The target is an antibiotic biosynthesis monooxygenase from Pseudomonadota.

Target sequence: MIIVAGYLTVDPGQLTTFERAIAEVVDTVRKEDGCLHYSVLAEDRERGRINVTEVWRDQAAVDTHLAQPWIKDLFARVLPLIKSTDAPIYEVVGVRERHG

Starting nanobody, numbered sequentially along the chain: QVQLQESGGGLVQAGGSLTLSCAVSGLTVSTNPMGWFRQAPGKEREFVAAISSRSGRTYYTDSVKGRFTISRDNAKNTVFLQMNSLKPEDTAVYYCAANLVLYRSGGALRYFAAYWGQGTQVTVSS

Computed backbone of the complex, before any changes:
């Protein structure tokens, strides 16, 4: 299991542009085989901070996601808007239920 | 405005060393994935080295492993490529890249970067 969790920062004036680009693909991403969770949402609009949380079944699911034909167009639209990235990738060794 | 400016290229004899620098403005090198690429005449641009945001984990193409080192100075907002044991096949224009994504598709290494420098020429004579 792979988790991406952390923050992106964009210029606040570009946040709506970033959000529109993500909104075009979010439903497609959530339907991908091996996508267990996908959330890319503004946390602090004045600072341009975006919370990123992704959960993938395995590395193959991540690789397949990044190989989708629309990914290049998405990256061309959003990567120039990003000023900083602090969203490490975690390799998960186990999962347990909360209080259960 | 994000700007990447490479420097340190030049002519060097085989077996020699060279340090490339990439001065970055408008973007913080410690919180963005950075890399070096090169393009020889008549060839496609190829990946050389990358340094991840925050942790500073490094990645190299096989032909430069053990000879080249990517590093950064966060206080100067600068990325470096130390090139040792240079060979004539290292002759190329070297480009700095910012906001870099590396991945594999169909067994090939693929890349995308939001920002590119203008390049610096490295020429290795025999």
């Amino acid at each position: 299991m792979i988790i991406v969790a952390g923050y992106l920062t964009v210029d606040p004036g570009q946040l709506t542009t970033f959000e529109r680009a993500i909104a075009e693909v979010v439903d497609t991403v959530r339907k991908e085989d091996g996508c267990l969770h996908y959330s890319v949402l503004a946390e602090d609009r004045e600072r341009g901070r975006i919370n990123v949380t992704e959960v993938w079944r395995d590395q193959a699911a991540v690789d397949t996601h990044l190989a989708q034909p629309w990914i290049k167009d998405l990256f061309a639209r959003v990567l120039p808007l990003i000023k900083s990235t602090d969203a490490p990738i975690y390799e998960v060794v186990g999962v347990r239920e909360r209080h259960g | 405005q994000v700007q990447l400016q490479e420097s340190g290229g030049g002519l060097v004899q085989a077996g020699g060393s060279l340090t490339l620098s990439c001065a970055v403005s408008g973007l913080t090198v410690s919180t963005n994935p950075m890399g070096w690429f090169r393009q020889a005449p008549g060839k496609e641009r190829e990946f050389v080295a990358a340094i991840s945001s925050r942790s500073g984990r490094t990645y190299y193409t096989d032909s430069v492993k053990g000879r080249f080192t990517i590093s950064r100075d966060n206080a100067k907002n600068t990325v470096f490529l130390q090139m040792n044991s240079l060979k004539p096949e290292d002759t190329a224009v070297y480009y700095c890249a910012a906001n870099l994504v590396l991945y594999r598709s169909g067994g090939a290494l693929r890349y995308f970067a939001a920002y590119w420098g203008q390049g610096t020429q490295v020429t290795v004579s025999s």

All structures and binding outcomes here are computed predictions of how good the interface is, and none has been checked by experiment.

In the binder's CDR2, Ser52 has no lasting contact with the target, while Arg54 lies against the target's Asp86 and forms a salt bridge with it. What happens when S52R and R54G move the arginine two positions back?

Predicted binding is reduced, so the starting design remains the parent, the design on which the next edits are made. The variant cannot be placed reliably on the target. An arginine at 52 may be unable to replace the salt bridge, or glycine may loosen the loop, but this trial cannot separate the two.

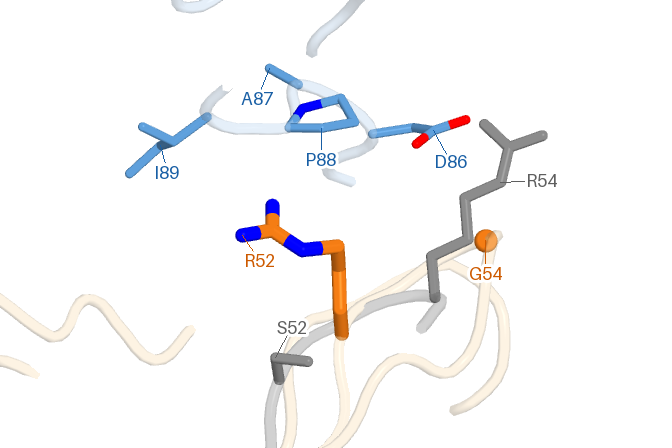
R54G and S52R near target Asp86, Ala87, Pro88 and Ile89, with old side chains in gray, new ones in orange and target residues in blue. These views use one predicted model apiece and draw its polar contacts as dashes; the text follows the consensus of the predictions, so the two can differ.

The binder's Thr31, in CDR1, shares a backbone hydrogen bond with target Thr85. Its Tyr115, in CDR3, rests on target Pro80 and hydrogen-bonds to that residue's backbone. How do T31I and Y115D fare together?

The pair scores below the parent, and the calculation finds no convincing arrangement for the complex. Isoleucine might crowd the backbone pairing, or aspartate might bring an unwelcome charge near the proline.

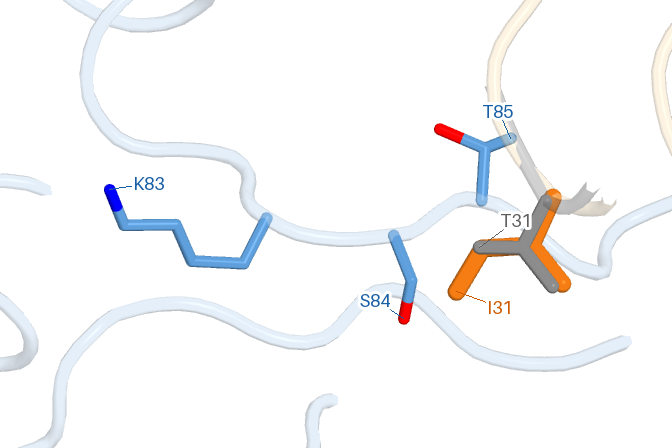
T31I beside target Lys83, Ser84 and Thr85, with the variant laid onto the parent's pose.

Asn32 in CDR1 hydrogen-bonds to the backbone of the target's Lys83. What does N32Y do by putting an aromatic ring there?

This variant is predicted to bind worse. Its position on the target is too uncertain to show new contacts, but a plausible reading is that the large, rigid ring fits poorly against the target's strand.

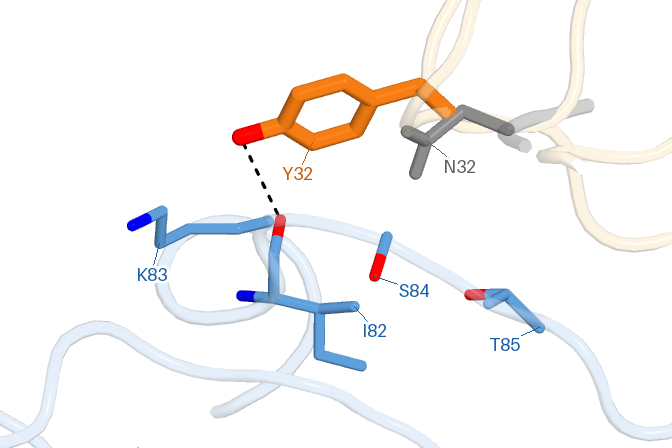
N32Y with target Ile82, Lys83, Ser84 and Thr85.

Binder Gly26, also in CDR1, only grazes target Lys83, and binder Thr31 pairs with the backbone of target Thr85. What follows from G26T with T31S?

Predicted binding is essentially unchanged, and the parent stays. Thr26 makes no steady contact, while Ser31 keeps the backbone bond and sits against target Ser84. A bond between backbones does not need threonine's methyl group, which probably explains why serine serves as well.

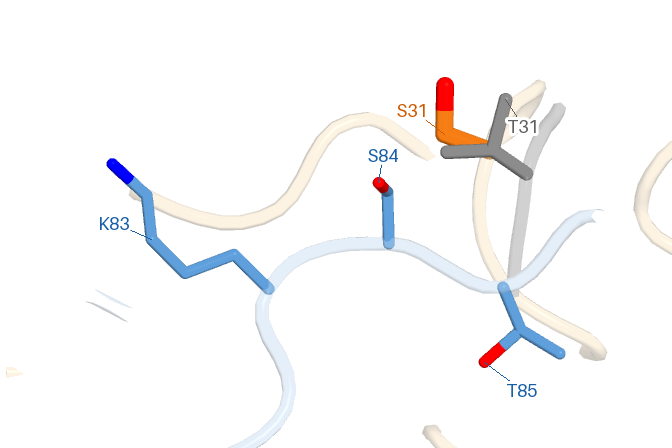
T31S next to target Lys83, Ser84 and Thr85.

The binder's Tyr115 meets target Pro80 through both packing and a hydrogen bond. How does the design respond to Y115A alone?

It scores about level with the parent and is not kept. Ala115 loses touch with the target, while binder Tyr103 gains a contact with target Ala67. The ring at 115 appears dispensable, so the earlier loss with T31I and Y115D more likely came from what those edits introduced than from removing tyrosine.

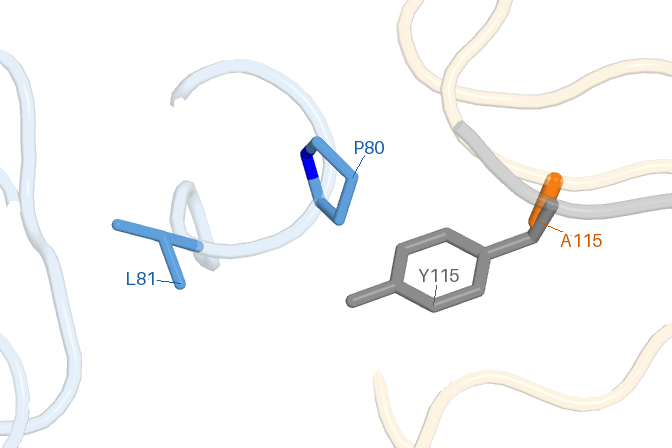
Y115A near target Pro80 and Leu81.

Binder Thr31 and Asn32 hydrogen-bond to the target's backbone at Thr85 and Lys83, respectively. What if T31K and N32F place a long cation and an aromatic ring side by side?

The calculation disfavors the combination and yields no dependable binding geometry. This echoes N32Y and fits the idea that a ring is awkward at position 32, although the lysine, close to the target's own Lys83, could also be responsible.

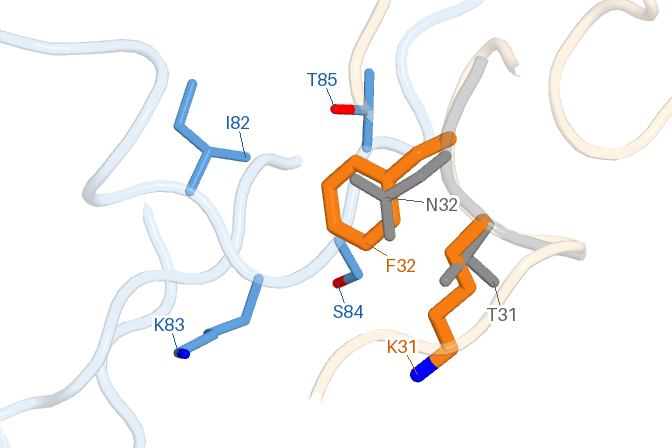
N32F and T31K laid onto the parent's pose, alongside target Ile82 through Thr85.

Phe112 in CDR3 leans on the target's Phe75, and binder Gly26 brushes target Lys83. Where does enlarging both, with G26I and F112W, leave the design?

It scores below the parent, with no trustworthy model of the bound state. Tryptophan may be too bulky for the space beside the target's helix, or isoleucine may strain CDR1. Neither edit can be blamed individually.

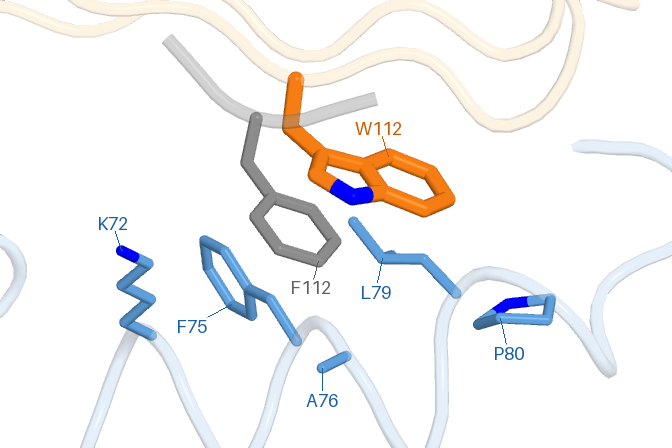
F112W among target Lys72, Phe75, Ala76, Leu79 and Pro80.

The binder's Thr28, in CDR1, has only a glancing contact with target Lys83, whereas its Ser53, in CDR2, hydrogen-bonds to the backbone of target Thr85. What is the effect of T28V and S53Y?

Predicted binding is reduced, and the way the two proteins meet becomes uncertain. Valine is about the size of threonine, so crowding by the much larger tyrosine is the more natural suspect, though the trial does not isolate it.

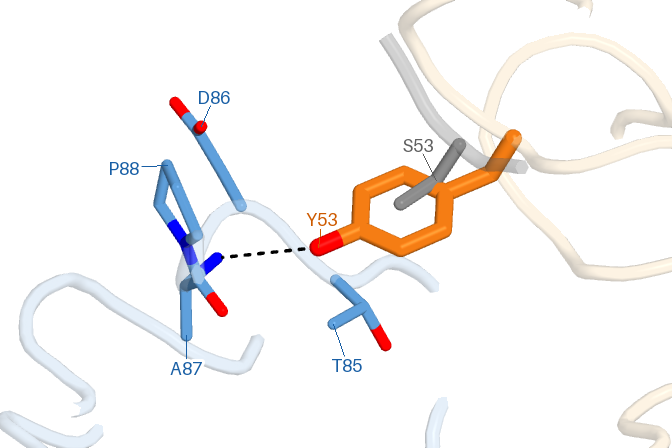
S53Y beside target Thr85, Asp86, Ala87 and Pro88.

Target Lys83 is lightly touched by binder Thr28 and held at its backbone by a hydrogen bond from binder Asn32. How do T28E and N32L, an acid and an aliphatic side chain, compare with the parent?

Predicted binding is greatly improved, and this variant becomes the parent. Glu28 has no stable target contact, but Leu32 nestles against target Ile82, Lys83 and Ser84. Nearby, binder Thr31 gains a hydrogen bond to the Lys83 backbone, and binder Ser53 gains one to target Thr85. In CDR3, Asn99 gives up its bond to the Ile82 backbone and settles against target Leu79.

The contacts point to leucine, which is close to asparagine in size and may cover the strand without the bulk of a ring. A longer-range contribution from glutamate's charge remains possible.

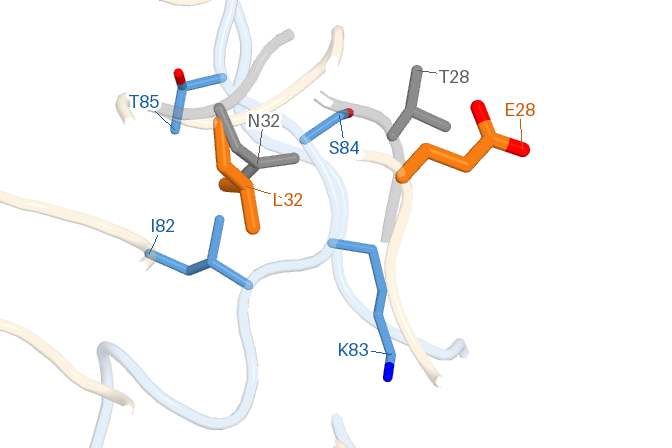
N32L and T28E with target Ile82, Lys83, Ser84 and Thr85.

With the binder's Leu32 now lying across target Ile82, Lys83 and Ser84, what does a small polar residue do there in L32S?

The variant scores far below the parent. Ser32 hardly reaches Lys83. Binder Leu27 picks up contact with that lysine and Asn99 regains its bond to Ile82, but the added Ser53 bond disappears, as does the packing of binder Asn99 and Tyr103 against target Leu79 and Ala67. Since Glu28 is still present, this trial shows that leucine itself matters, probably because it fills space that serine leaves open.

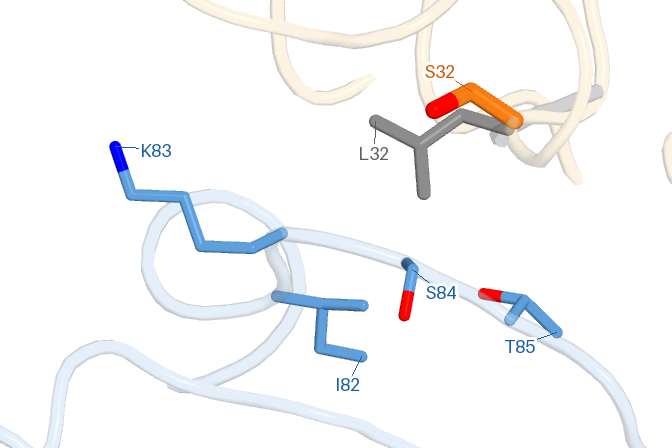
L32S opposite target Ile82 through Thr85.

In this parent, binder Gly26 has no regular partner on the target. Does giving it a polar side chain with G26Q make a difference?

The calculation has no real preference, and the edit is left behind. Gln26 finds no partner either, which suggests that the position lies outside the interface.

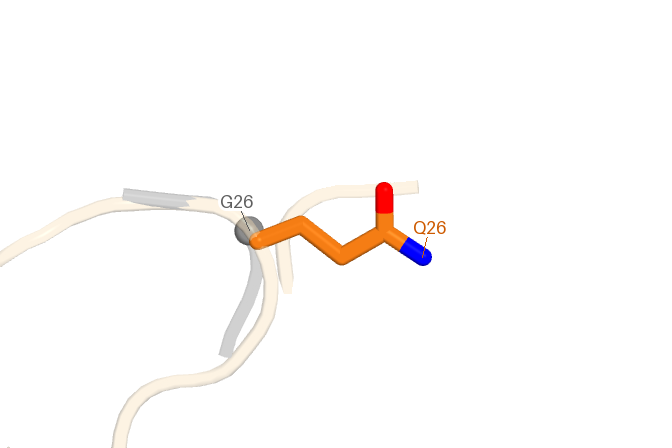
G26Q, with no target residue close enough to be drawn.

The binder's Phe112 now contacts Lys72, Phe75, Ala76 and Leu79 on the target's helical surface. What comes of F112V, which stays hydrophobic but is smaller?

The design is predicted to bind worse, so phenylalanine stays. Val112 still reaches Phe75 and Leu79 but not Lys72 or Ala76, and binder Tyr103 and Tyr115 lose their packing against target Ala67 and Pro80. Hydrophobic character alone seems insufficient here without the reach of a ring.

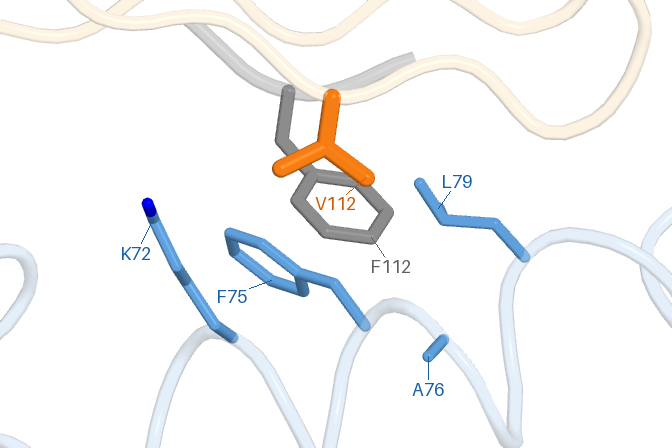
F112V facing target Lys72, Phe75, Ala76 and Leu79.

Arg104 in CDR3 just skims the target's Asp63. What happens when R104W exchanges its positive charge for a broad aromatic surface?

Predicted binding is about the same, and the parent keeps its arginine. Trp104 is equally marginal in its contact with Asp63, so neither side chain seems to contribute much. Opposite charges can be neighbours without forming a useful pair.

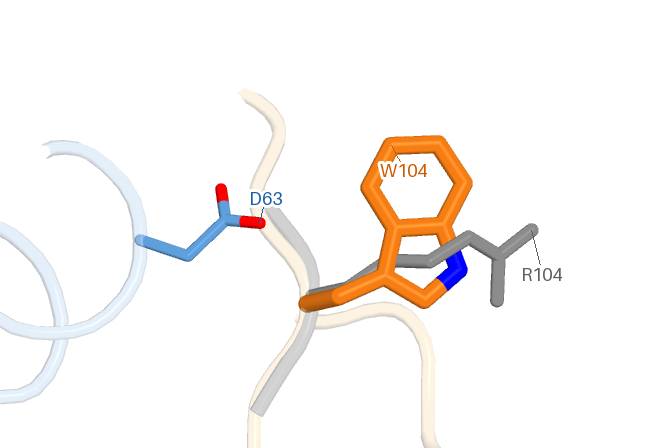
R104W near target Asp63.

Binder Arg54 rests against target Asp86, while Tyr103 in CDR3 covers target Leu66 and Ala67. How does the calculation judge R54L with Y103D?

It strongly disfavors the pair. Leu54 touches target Pro88 instead of Asp86. Asp103 still meets Leu66 but sits close to the like charge of target Asp63, and binder Val101 loses contact with target Phe75. Charge repulsion and the loss of the ring's packing offer a likely explanation, although R54L may share the cost.

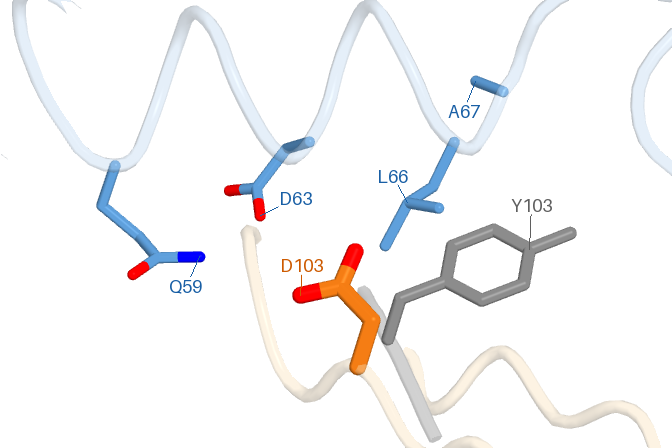
Y103D with target Gln59, Asp63, Leu66 and Ala67.

The binder's Thr31 touches target Ser84 and hydrogen-bonds to the backbones of Lys83 and Thr85. Binder Ser53 also bonds to Thr85, at both its backbone and its side chain. What results from T31S together with S53P?

Predicted binding is improved, and both edits pass into a new parent. Ser31 keeps the Ser84 contact and the backbone pairing with Thr85 but drops the bond to Lys83, while Pro53 makes only faint contact with Thr85.

The contacts do not explain the gain. T31S was part of a neutral trial earlier, so proline may be helping by stiffening CDR2, but it has not been tested alone.

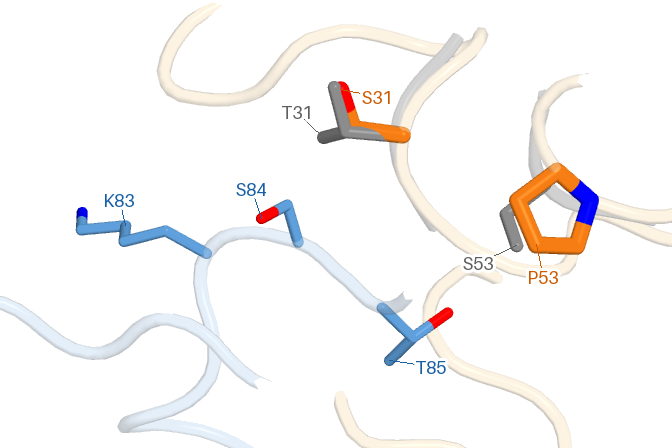
T31S and S53P beside target Lys83, Ser84 and Thr85.

In the new parent, binder Phe112 sits against target Ile71, Lys72 and Phe75. What does adding a hydroxyl to its ring with F112Y do?

The variant scores above the parent and takes its place. Tyr112 preserves those contacts and adds a hydrogen bond to the backbone of target Leu66, while binder Arg104 gains a backbone hydrogen bond with target Asp63. Tyrosine probably suits the site because it keeps the ring's fit and brings a polar tip within reach of an available backbone group.

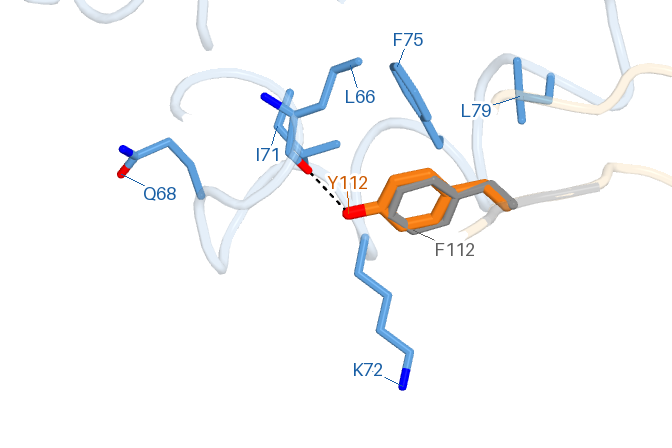
F112Y among target Leu66, Gln68, Ile71, Lys72, Phe75 and Leu79.

Binder Arg54 now lies along target Asp86, forms a salt bridge with it and hydrogen-bonds to the backbone of target Thr85. How does shortening it with R54S turn out?

Predicted binding is roughly unchanged, and arginine is retained. Ser54 has no persistent contact with the target, so the contacts alone would have suggested a loss. One possibility is that these polar interactions gain little over what the same groups get from water.

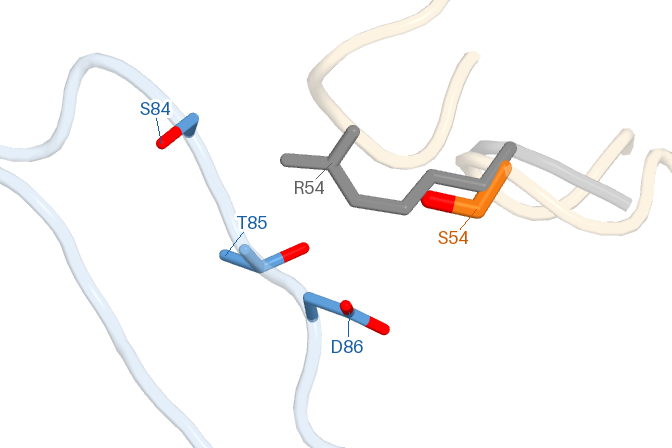
R54S next to target Ser84, Thr85 and Asp86.

The binder's Asn99 hydrogen-bonds to the backbone of target Leu79. Its Tyr112 bonds to the backbone of target Leu66 and presses against Ile71, Lys72 and Phe75. What do N99F and Y112E do in combination?

Predicted binding is sharply reduced, and the binder shifts on the target. Phe99 finds no steady contact, while Glu112 forms a salt bridge with Lys72 and still touches Phe75. Binder Leu100 now meets Phe75 and Tyr103 bonds to target Asp63, but binder Leu32, Val101 and Tyr103 lose their packing against target Lys83, Leu79 and Ala67, respectively. The new salt bridge apparently cannot offset the disrupted fit, to which either edit may contribute.

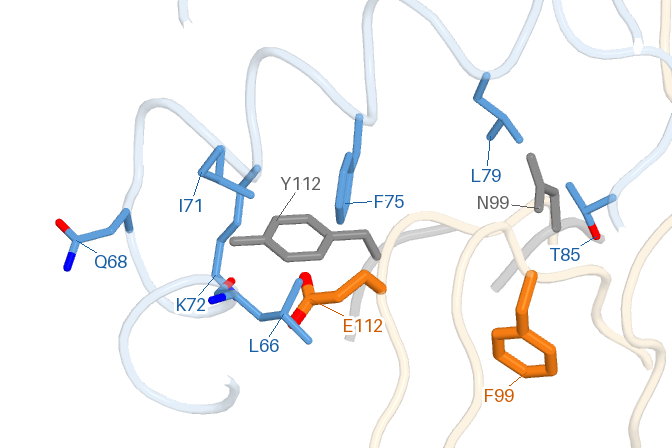
Y112E and N99F with target residues including Leu66, Ile71, Lys72, Phe75 and Leu79.

Binder Tyr115 still rests on target Pro80 and hydrogen-bonds to its backbone. Where does Y115V stand against the parent?

It scores about the same and is not adopted. Val115 makes no lasting contact with the target. As with alanine earlier, the result suggests that the interactions of this tyrosine add little.

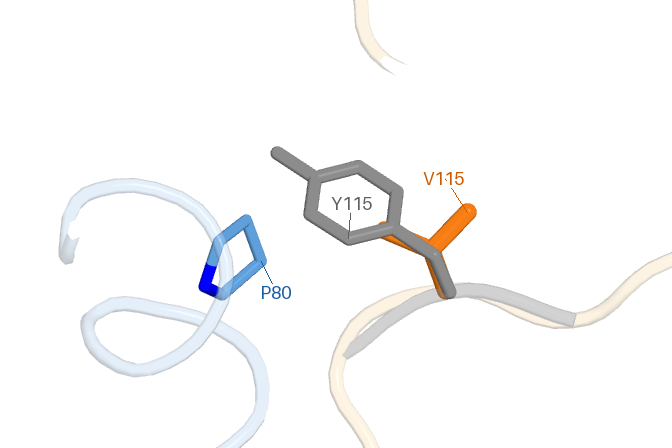
Y115V near target Pro80.

The best design overall is the parent established by F112Y. It carries T28E, T31S, N32L, S53P and F112Y, has a confidently modelled interface, and is predicted to bind far better than the starting nanobody.

Final sequence: QVQLQESGGGLVQAGGSLTLSCAVSGLEVSSLPMGWFRQAPGKEREFVAAISPRSGRTYYTDSVKGRFTISRDNAKNTVFLQMNSLKPEDTAVYYCAANLVLYRSGGALRYYAAYWGQGTQVTVSS

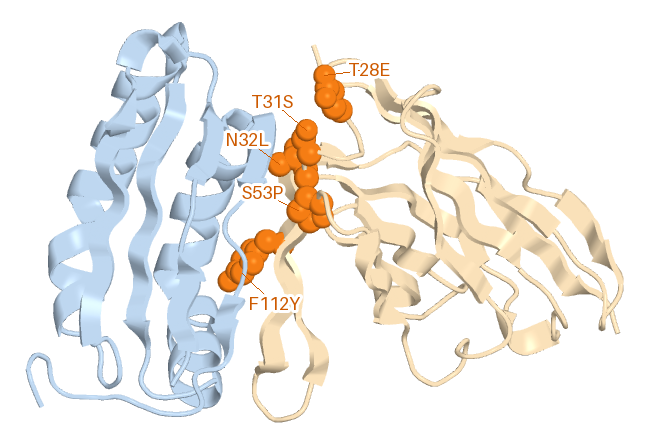
The whole final complex, with the target in pale blue, the binder in pale orange and the side chains that differ from the start as orange spheres.

Against this target, the predictions favor a binder that covers both the stretch from Ile82 to Asp86 and the neighbouring helical surface. Along the strand, they favor a medium-sized aliphatic side chain, leucine, at binder position 32, next to a small residue at 31 that preserves the backbone pairing with target Thr85. Proline at 53 is favored in combination with serine at 31.

On the helical surface, the preferred residue at binder position 112 is tyrosine, whose ring meets target Ile71, Lys72 and Phe75 while it hydrogen-bonds to the Leu66 backbone. Binder Val101, Tyr103 and Ala114 extend the nonpolar cover over target Leu66, Ala67, Phe75, Leu79 and Pro80, and Asn99 bonds to the Leu79 backbone, although none of these is tested alone. Binder positions 26, 54, 104 and 115 each tolerate the single edits tried, even where visible contacts vanish.

The predictions disfavor serine or tyrosine at binder position 32 and shrinking 112 to valine. With less certainty, because the edits come in pairs, they also argue against bulky residues at 31, 53 and 99, phenylalanine at 32, tryptophan or glutamate at 112, and an acid at 103 beside the target's Asp63.